Engineer: The target is a DUF4258 domain-containing protein from Flavobacterium: MITKEEAHDILKKYLGKKRRDYITISPVNEIQLKENKKILYGDYESEYLTVYIARYSALWGMEERGVVVYIAAETGDVLYSLSSHGWVEELE

The starting minibinder is: NNKGKYRILAIPVELSSGEIVELVIKIPKKGFPVYVDSILVKEVDEKSISPADYLKSPDALKDIKKVHPEYPDSDIERIRNMLLDLVLRN

Modelled complex:
């Protein structure tokens, strides 16, 4: 299982790879671990995984929006993200 | 890939406890399930009631409380309101 520090680094790398400029990103101590989360979207749909939950914010036009990101705790795979405006973003 | 099966509407919410949970509505062509923290609250039949009308009804609060009796009533009310706002915006 990866650490919270590793999950934080994975999120930073992921956002850099996507060229997504963030305003804020969850510090390590605010990353939550959640066991037995049912995955409702994507390739792991209907599986139960242990995940890290991290946040970032970014500008969406002129509005700062919060985004929650789920990272598989066993693999470090970025699973999907949810914006404060109610969309599940597909991962590439 | 969810091609052709569902339109997924989801929002994260922070409970008064600090816990971050996921509110999810999947909107297939026929009916829509509602999830709070990965637990099915209700499979709403769109032929019987619209998602917005269900969420406005007192039944939505009762159904959320039934699956999450440990949540304070203030969190349950907030969850319902956020689900309703999610549906109305989309």

Analyst: Every structure and outcome here comes from computational prediction rather than laboratory measurement.

Engineer: The first candidate changes Ile8 to Tyr and Ser38 to Ala. Ile8 rests against target Tyr41 and Val88, while Ser38 touches target Lys38 and hydrogen-bonds to its backbone. What is the expected effect?

Analyst: Binding is expected to diminish, and the binder has no reliable placement. Tyrosine may crowd its site, and alanine lacks a hydroxyl for hydrogen bonding, but either edit could be responsible.

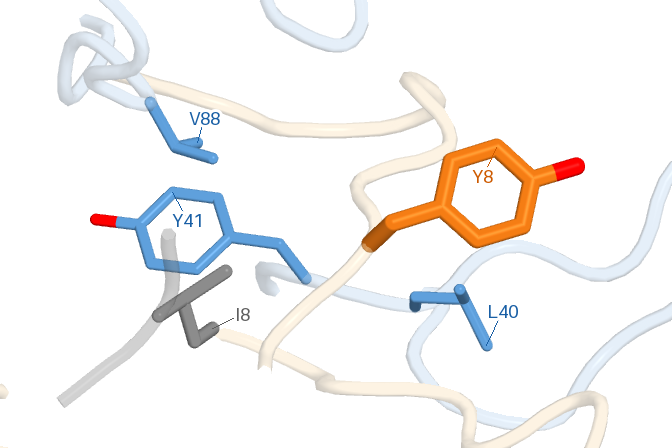
Ile8 to Tyr is overlaid on the parent's pose, with the old side chain gray, the new one orange, and target Leu40, Tyr41 and Val88 blue. In every panel, a dashed line is a polar contact in that particular model; the description keeps to bonds found in a majority of the models.

Engineer: Would Ala10 to Arg with Glu22 to Arg hold more firmly? Ala10 touches target Leu82 and pairs with the Gly86 backbone. Glu22 forms a salt bridge with target Lys37, hydrogen-bonds to Tyr70 and Tyr80, and touches Leu82.

Analyst: No, less firmly in the prediction, with no dependable docking. Arginine at 22 could repel target Lys37, and at 10 it may be too large.

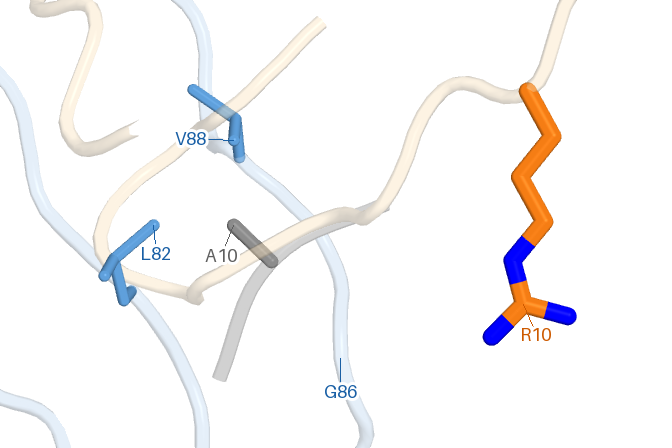
Ala10 to Arg is overlaid on the parent's pose beside target Leu82, Gly86 and Val88.

Engineer: If the parent acquires Pro72 to Leu, in a loop with no steady hold on the target, which way does binding move?

Analyst: Downward, the prediction says, and the pose becomes uncertain. Contacts don't explain this, though proline's rigidity may help shape the loop.

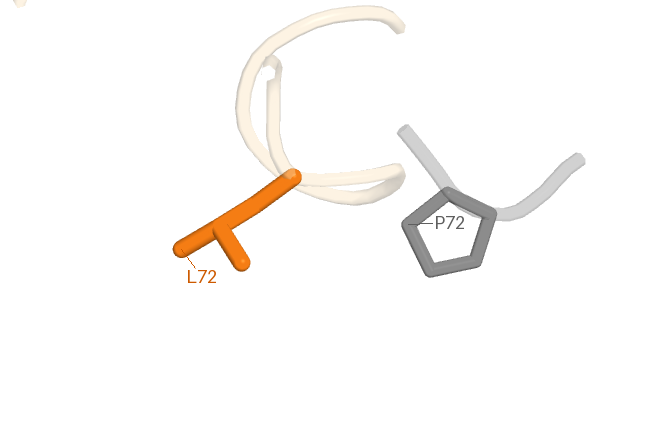
Pro72 to Leu is overlaid on the parent's pose, with no target residue nearby.

Engineer: What should I expect from Glu22 to Tyr with Asn90 to Tyr? Glu22 bonds with target Lys37, Tyr70 and Tyr80, while Asn90 only grazes target His85 and Trp87.

Analyst: Weaker predicted binding, without a trustworthy arrangement to inspect. Losing the charge that pairs with target Lys37 is a plausible cause, but the edit at 90 may contribute.

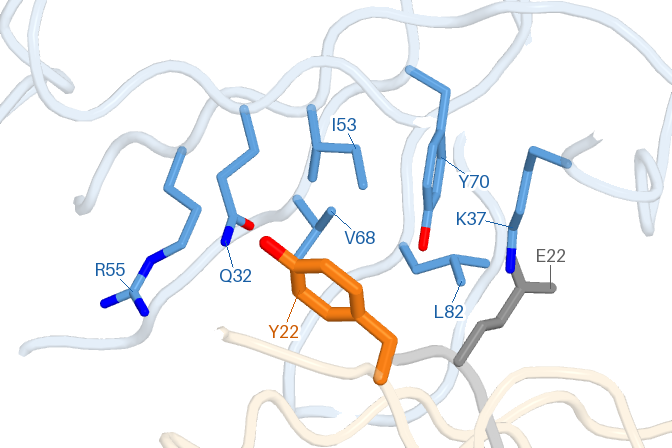
Glu22 to Tyr is shown among target residues including Lys37, Tyr70 and Leu82.

Engineer: Would Ile20 to Tyr give a firmer hold? Ile20, on the second strand, nestles against target Gln32, Ile53 and Arg55, and its backbone hydrogen-bonds to Gln32.

Analyst: No, the modelled hold is looser, and the new contacts are unresolved. That patch probably suits a compact, branched side chain better than a long aromatic one.

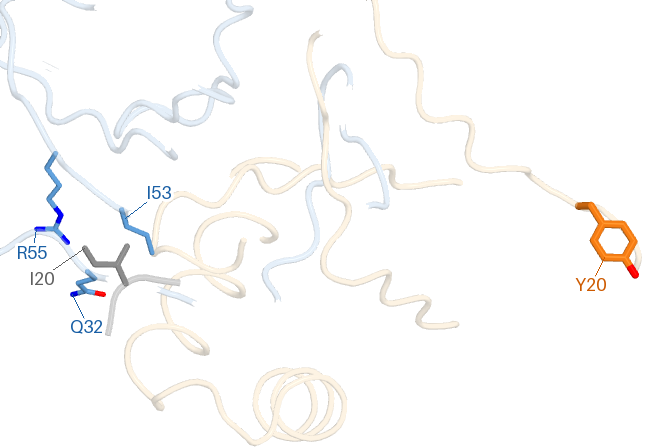
Ile20 to Tyr is overlaid on the parent's pose near target Gln32, Ile53 and Arg55.

Engineer: Where does binding go with Asp37 to Trp? This loop aspartate forms a salt bridge with target Lys34.

Analyst: Down, as computed, and no clear pose emerges. Tryptophan cannot keep the charge pair, and its bulk may be awkward there.

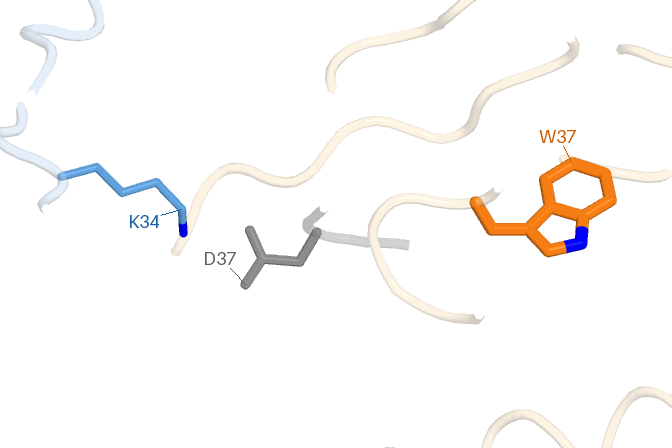
Asp37 to Trp is overlaid on the parent's pose beside target Lys34.

Engineer: What is the effect of Glu14 to Tyr? Glu14, on the first strand, pairs with target Arg55.

Analyst: It is expected to reduce binding, leaving the placement in doubt. A neutral ring seems a poor substitute for a carboxylate facing arginine.

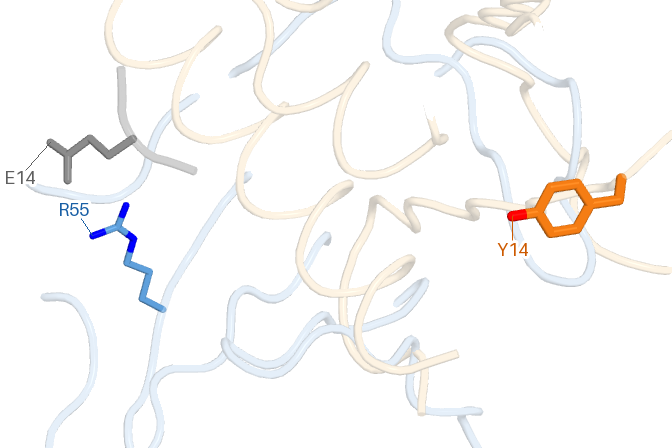
Glu14 to Tyr is overlaid on the parent's pose beside target Arg55.

Engineer: Would Ile39 to Val, on the fourth strand, with Met82 to Arg, on the third helix, tighten the grip? Neither old residue touches the target consistently.

Analyst: Yes, the predicted grip is far firmer, and this candidate becomes the parent. Arg82 hydrogen-bonds to the backbone of target Ser84, while Val39 makes no lasting contact. Binder Tyr6 gains backbone pairing and packing with target Leu91, and binder Arg7 meets target Glu90. Some contacts go, including hydrogen bonds to target Gly86 and Tyr70. The first strand may be seated better, but neither edit can take sole credit.

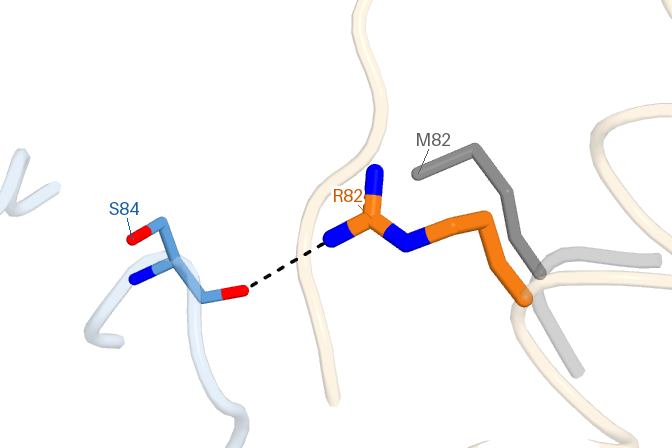
Met82 to Arg is shown with target Ser84.

Engineer: Which direction does binding take with Lys5 to Arg and Arg89 to Glu? Lys5 has a salt bridge to target Glu90, and Arg89 brushes target His85.

Analyst: Downward, by prediction. Arg5 keeps the bridge and also leans on target Glu90, while binder Glu89 makes no steady contact. The charge reversal may be the cost, though it isn't isolated.

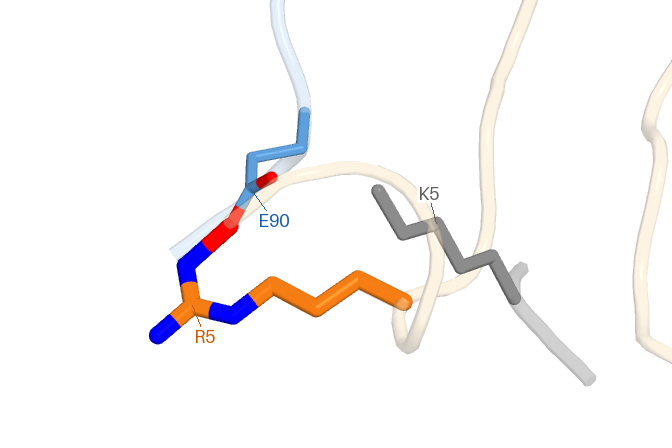
Lys5 to Arg is shown with target Glu90.

Engineer: What is expected from Asp45 to Lys, at a loop position without regular target contact?

Analyst: Binding is expected to improve greatly, so the edit joins the parent. Lys45 also stays off the interface, while binder Pro12 gains contact with target Ser84. That hardly explains so large a gain; longer-range electrostatics or a change in the loop might contribute.

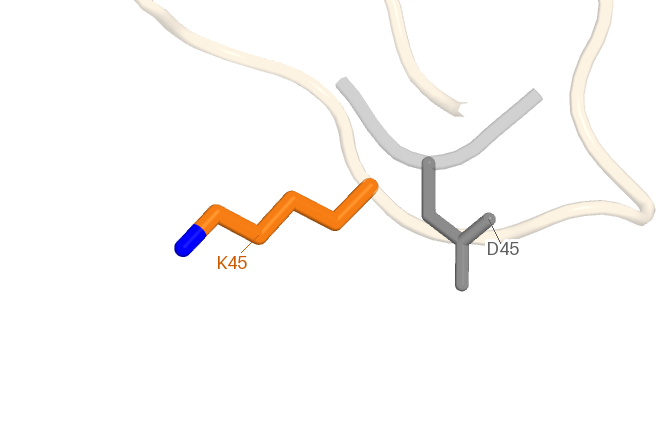
Asp45 to Lys is shown, with no target residue close enough to draw.

Engineer: Would the binder hold tighter with Ile20 to Phe? In this parent, Ile20 lies against target Gln32, Ile53, Arg55 and Val68.

Analyst: No, far less tightly as modelled. Phe20 keeps the backbone bond to target Gln32 and still meets Arg55 and Val68, but loses packing against Gln32 and Ile53. Binder Glu14 also loses its bridge to target Arg55, suggesting that the ring disturbs its neighbors.

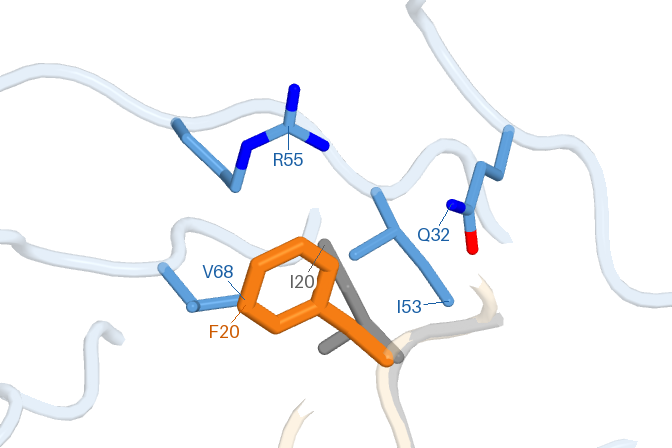
Ile20 to Phe is shown with target Gln32, Ile53, Arg55 and Val68.

Engineer: Suppose the parent takes Val34 to Ile, on the third strand, where valine has no stable target contact. Which way does binding move?

Analyst: Sharply downward in the prediction. Ile34 makes no stable contact either. Binder Arg89 gains packing against target His85, but binder Ile8, Pro12 and Asn90 lose it with target Trp87, Ser84 and Val88, respectively. The extra bulk may shift the binder's own fold.

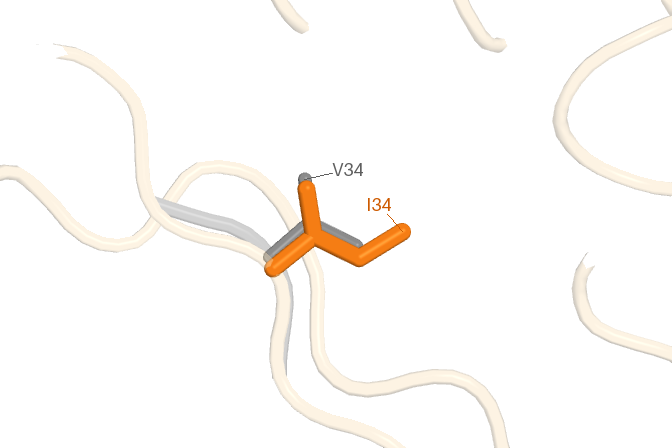
Val34 to Ile is shown, with no target residue nearby.

Engineer: What effect should Asn2 to Gln with Ile20 to Glu have? Asn2 is in a loop off the interface, while Ile20 covers the patch around target Ile53 and Val68.

Analyst: A large expected loss of binding, with no credible pose. Putting a charge against those nonpolar residues is the likelier cause, although the edits aren't separated.

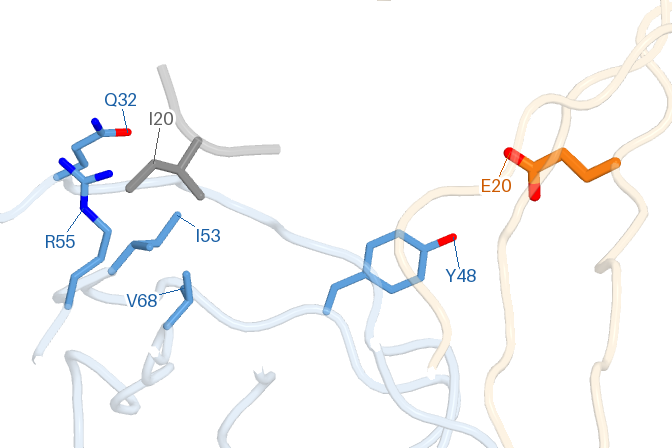
Ile20 to Glu is overlaid on the parent's pose near target Gln32, Ile53, Arg55 and Val68.

Engineer: Would Val34 to Ile with Glu77 to Ile, on the third helix, hold more firmly? Neither old residue steadily engages the target.

Analyst: No, the computed hold is weaker than the parent's. Neither new residue engages it either. The drop is smaller than with Val34 to Ile alone, so Ile77 may compensate partly, but contacts don't show how.

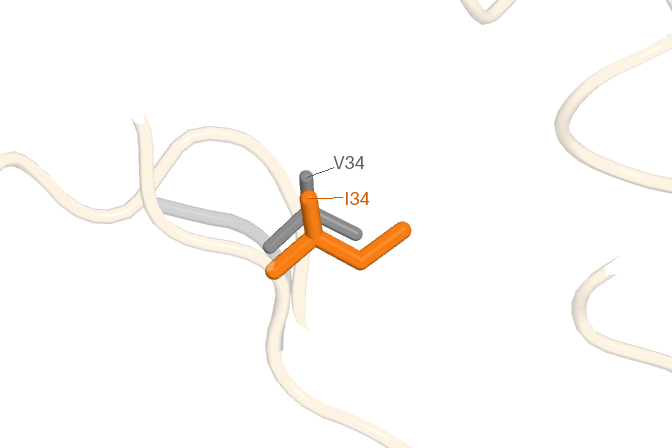
Val34 to Ile is shown in this candidate, with no target residue in range.

Engineer: And where does binding head with Val13 to Ala, on the first strand, plus Val34 to Ile? Both valines lack persistent target contacts.

Analyst: Steeply down, as predicted. Their replacements lack them too. Contacts appear elsewhere with target Lys34 and Ser84, but binder Arg7 and Ile8 lose packing against target Glu90 and Trp87. Altered internal packing may be responsible, and since Ile34 alone costs heavily, Ala13's share is unclear.

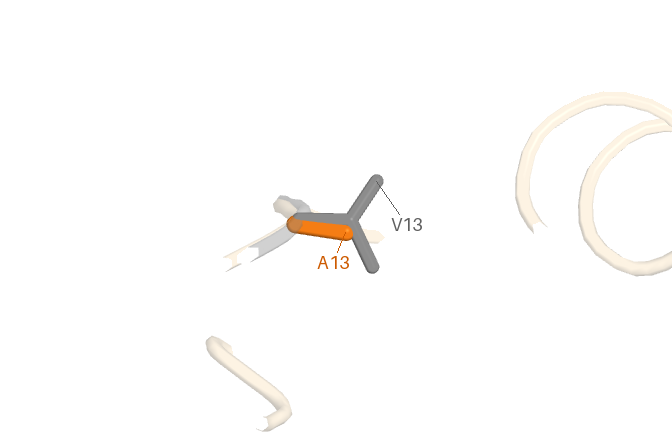
Val13 to Ala is shown, with no target residue nearby.

Engineer: What is the expected effect of Asp63 to Asn, on the second helix and off the interface?

Analyst: Binding is expected to fall greatly. Asn63 stays off the interface. Binder Arg82 picks up a bond to the target Ser84 backbone, but binder Ala10, Ile11 and Pro12 lose packing with target Tyr41, His85 and Ser84. The charge may support the binder's fold, though no direct contact explains the loss.

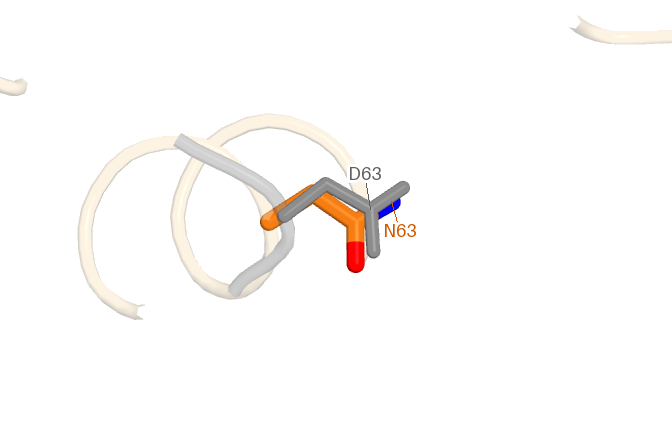
Asp63 to Asn is shown, with no target residue close enough to draw.

Engineer: Would Glu22 to Leu grip more firmly? Glu22 now bridges to target Lys37, hydrogen-bonds to Tyr41 and Tyr80, and rests against both tyrosines and Leu82.

Analyst: No, the predicted grip is far weaker, and the docking is unreliable. Leucine can offer packing but neither charge nor side-chain hydrogen bonds, so those polar interactions probably matter.

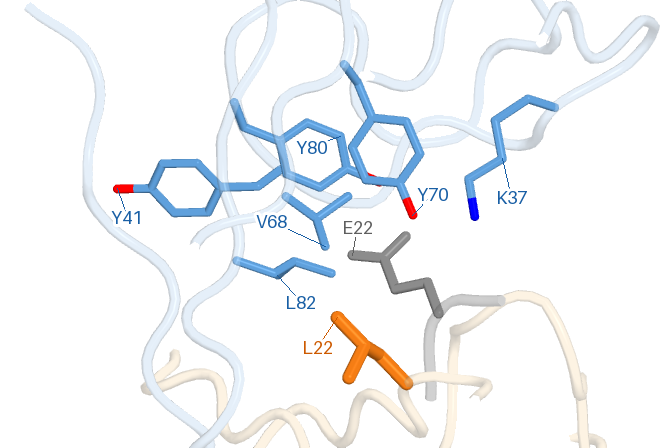
Glu22 to Leu is shown among target residues including Lys37, Tyr41, Tyr80 and Leu82.

Engineer: Which design comes out best overall?

Analyst: The one carrying Ile39 to Val, Asp45 to Lys and Met82 to Arg. It has a confidently modelled interface and is predicted to bind far better than the start: NNKGKYRILAIPVELSSGEIVELVIKIPKKGFPVYVDSVLVKEVKEKSISPADYLKSPDALKDIKKVHPEYPDSDIERIRNRLLDLVLRN

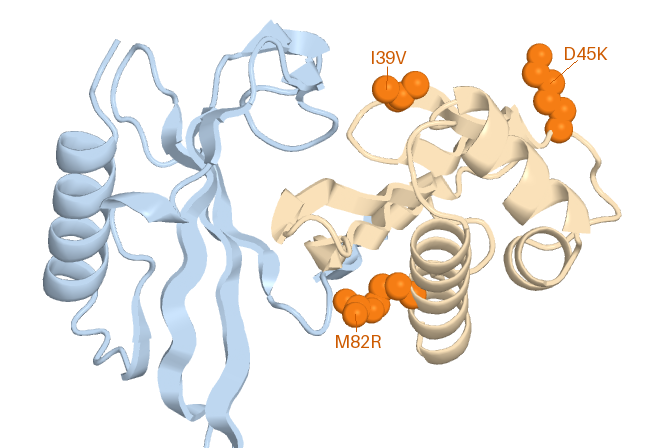
The final complex shows the target in pale blue and the binder in pale orange, with side chains that differ from the start as orange spheres.

Engineer: What does this target want from a binder?

Analyst: The predictions favor strand pairing, with binder Tyr6, Ile8 and Ala10 bonding backbone to backbone with target Leu91, Glu89 and Trp87. Alongside that, they favor a branched, nonpolar Ile20 against target Ile53 and Val68, and acidic side chains at binder positions 14, 22 and 37, facing target Arg55, Lys37 and Lys34.

Beyond that core, they favor binder Lys45, and Val39 together with Arg82, although none of these holds a steady target contact in the final design. They disfavor aromatics, and probably charge, at position 20, as well as replacing those acidic anchors. Binder Val34, Asp63 and Pro72 are also best kept, since even edits off the interface can weaken predicted binding.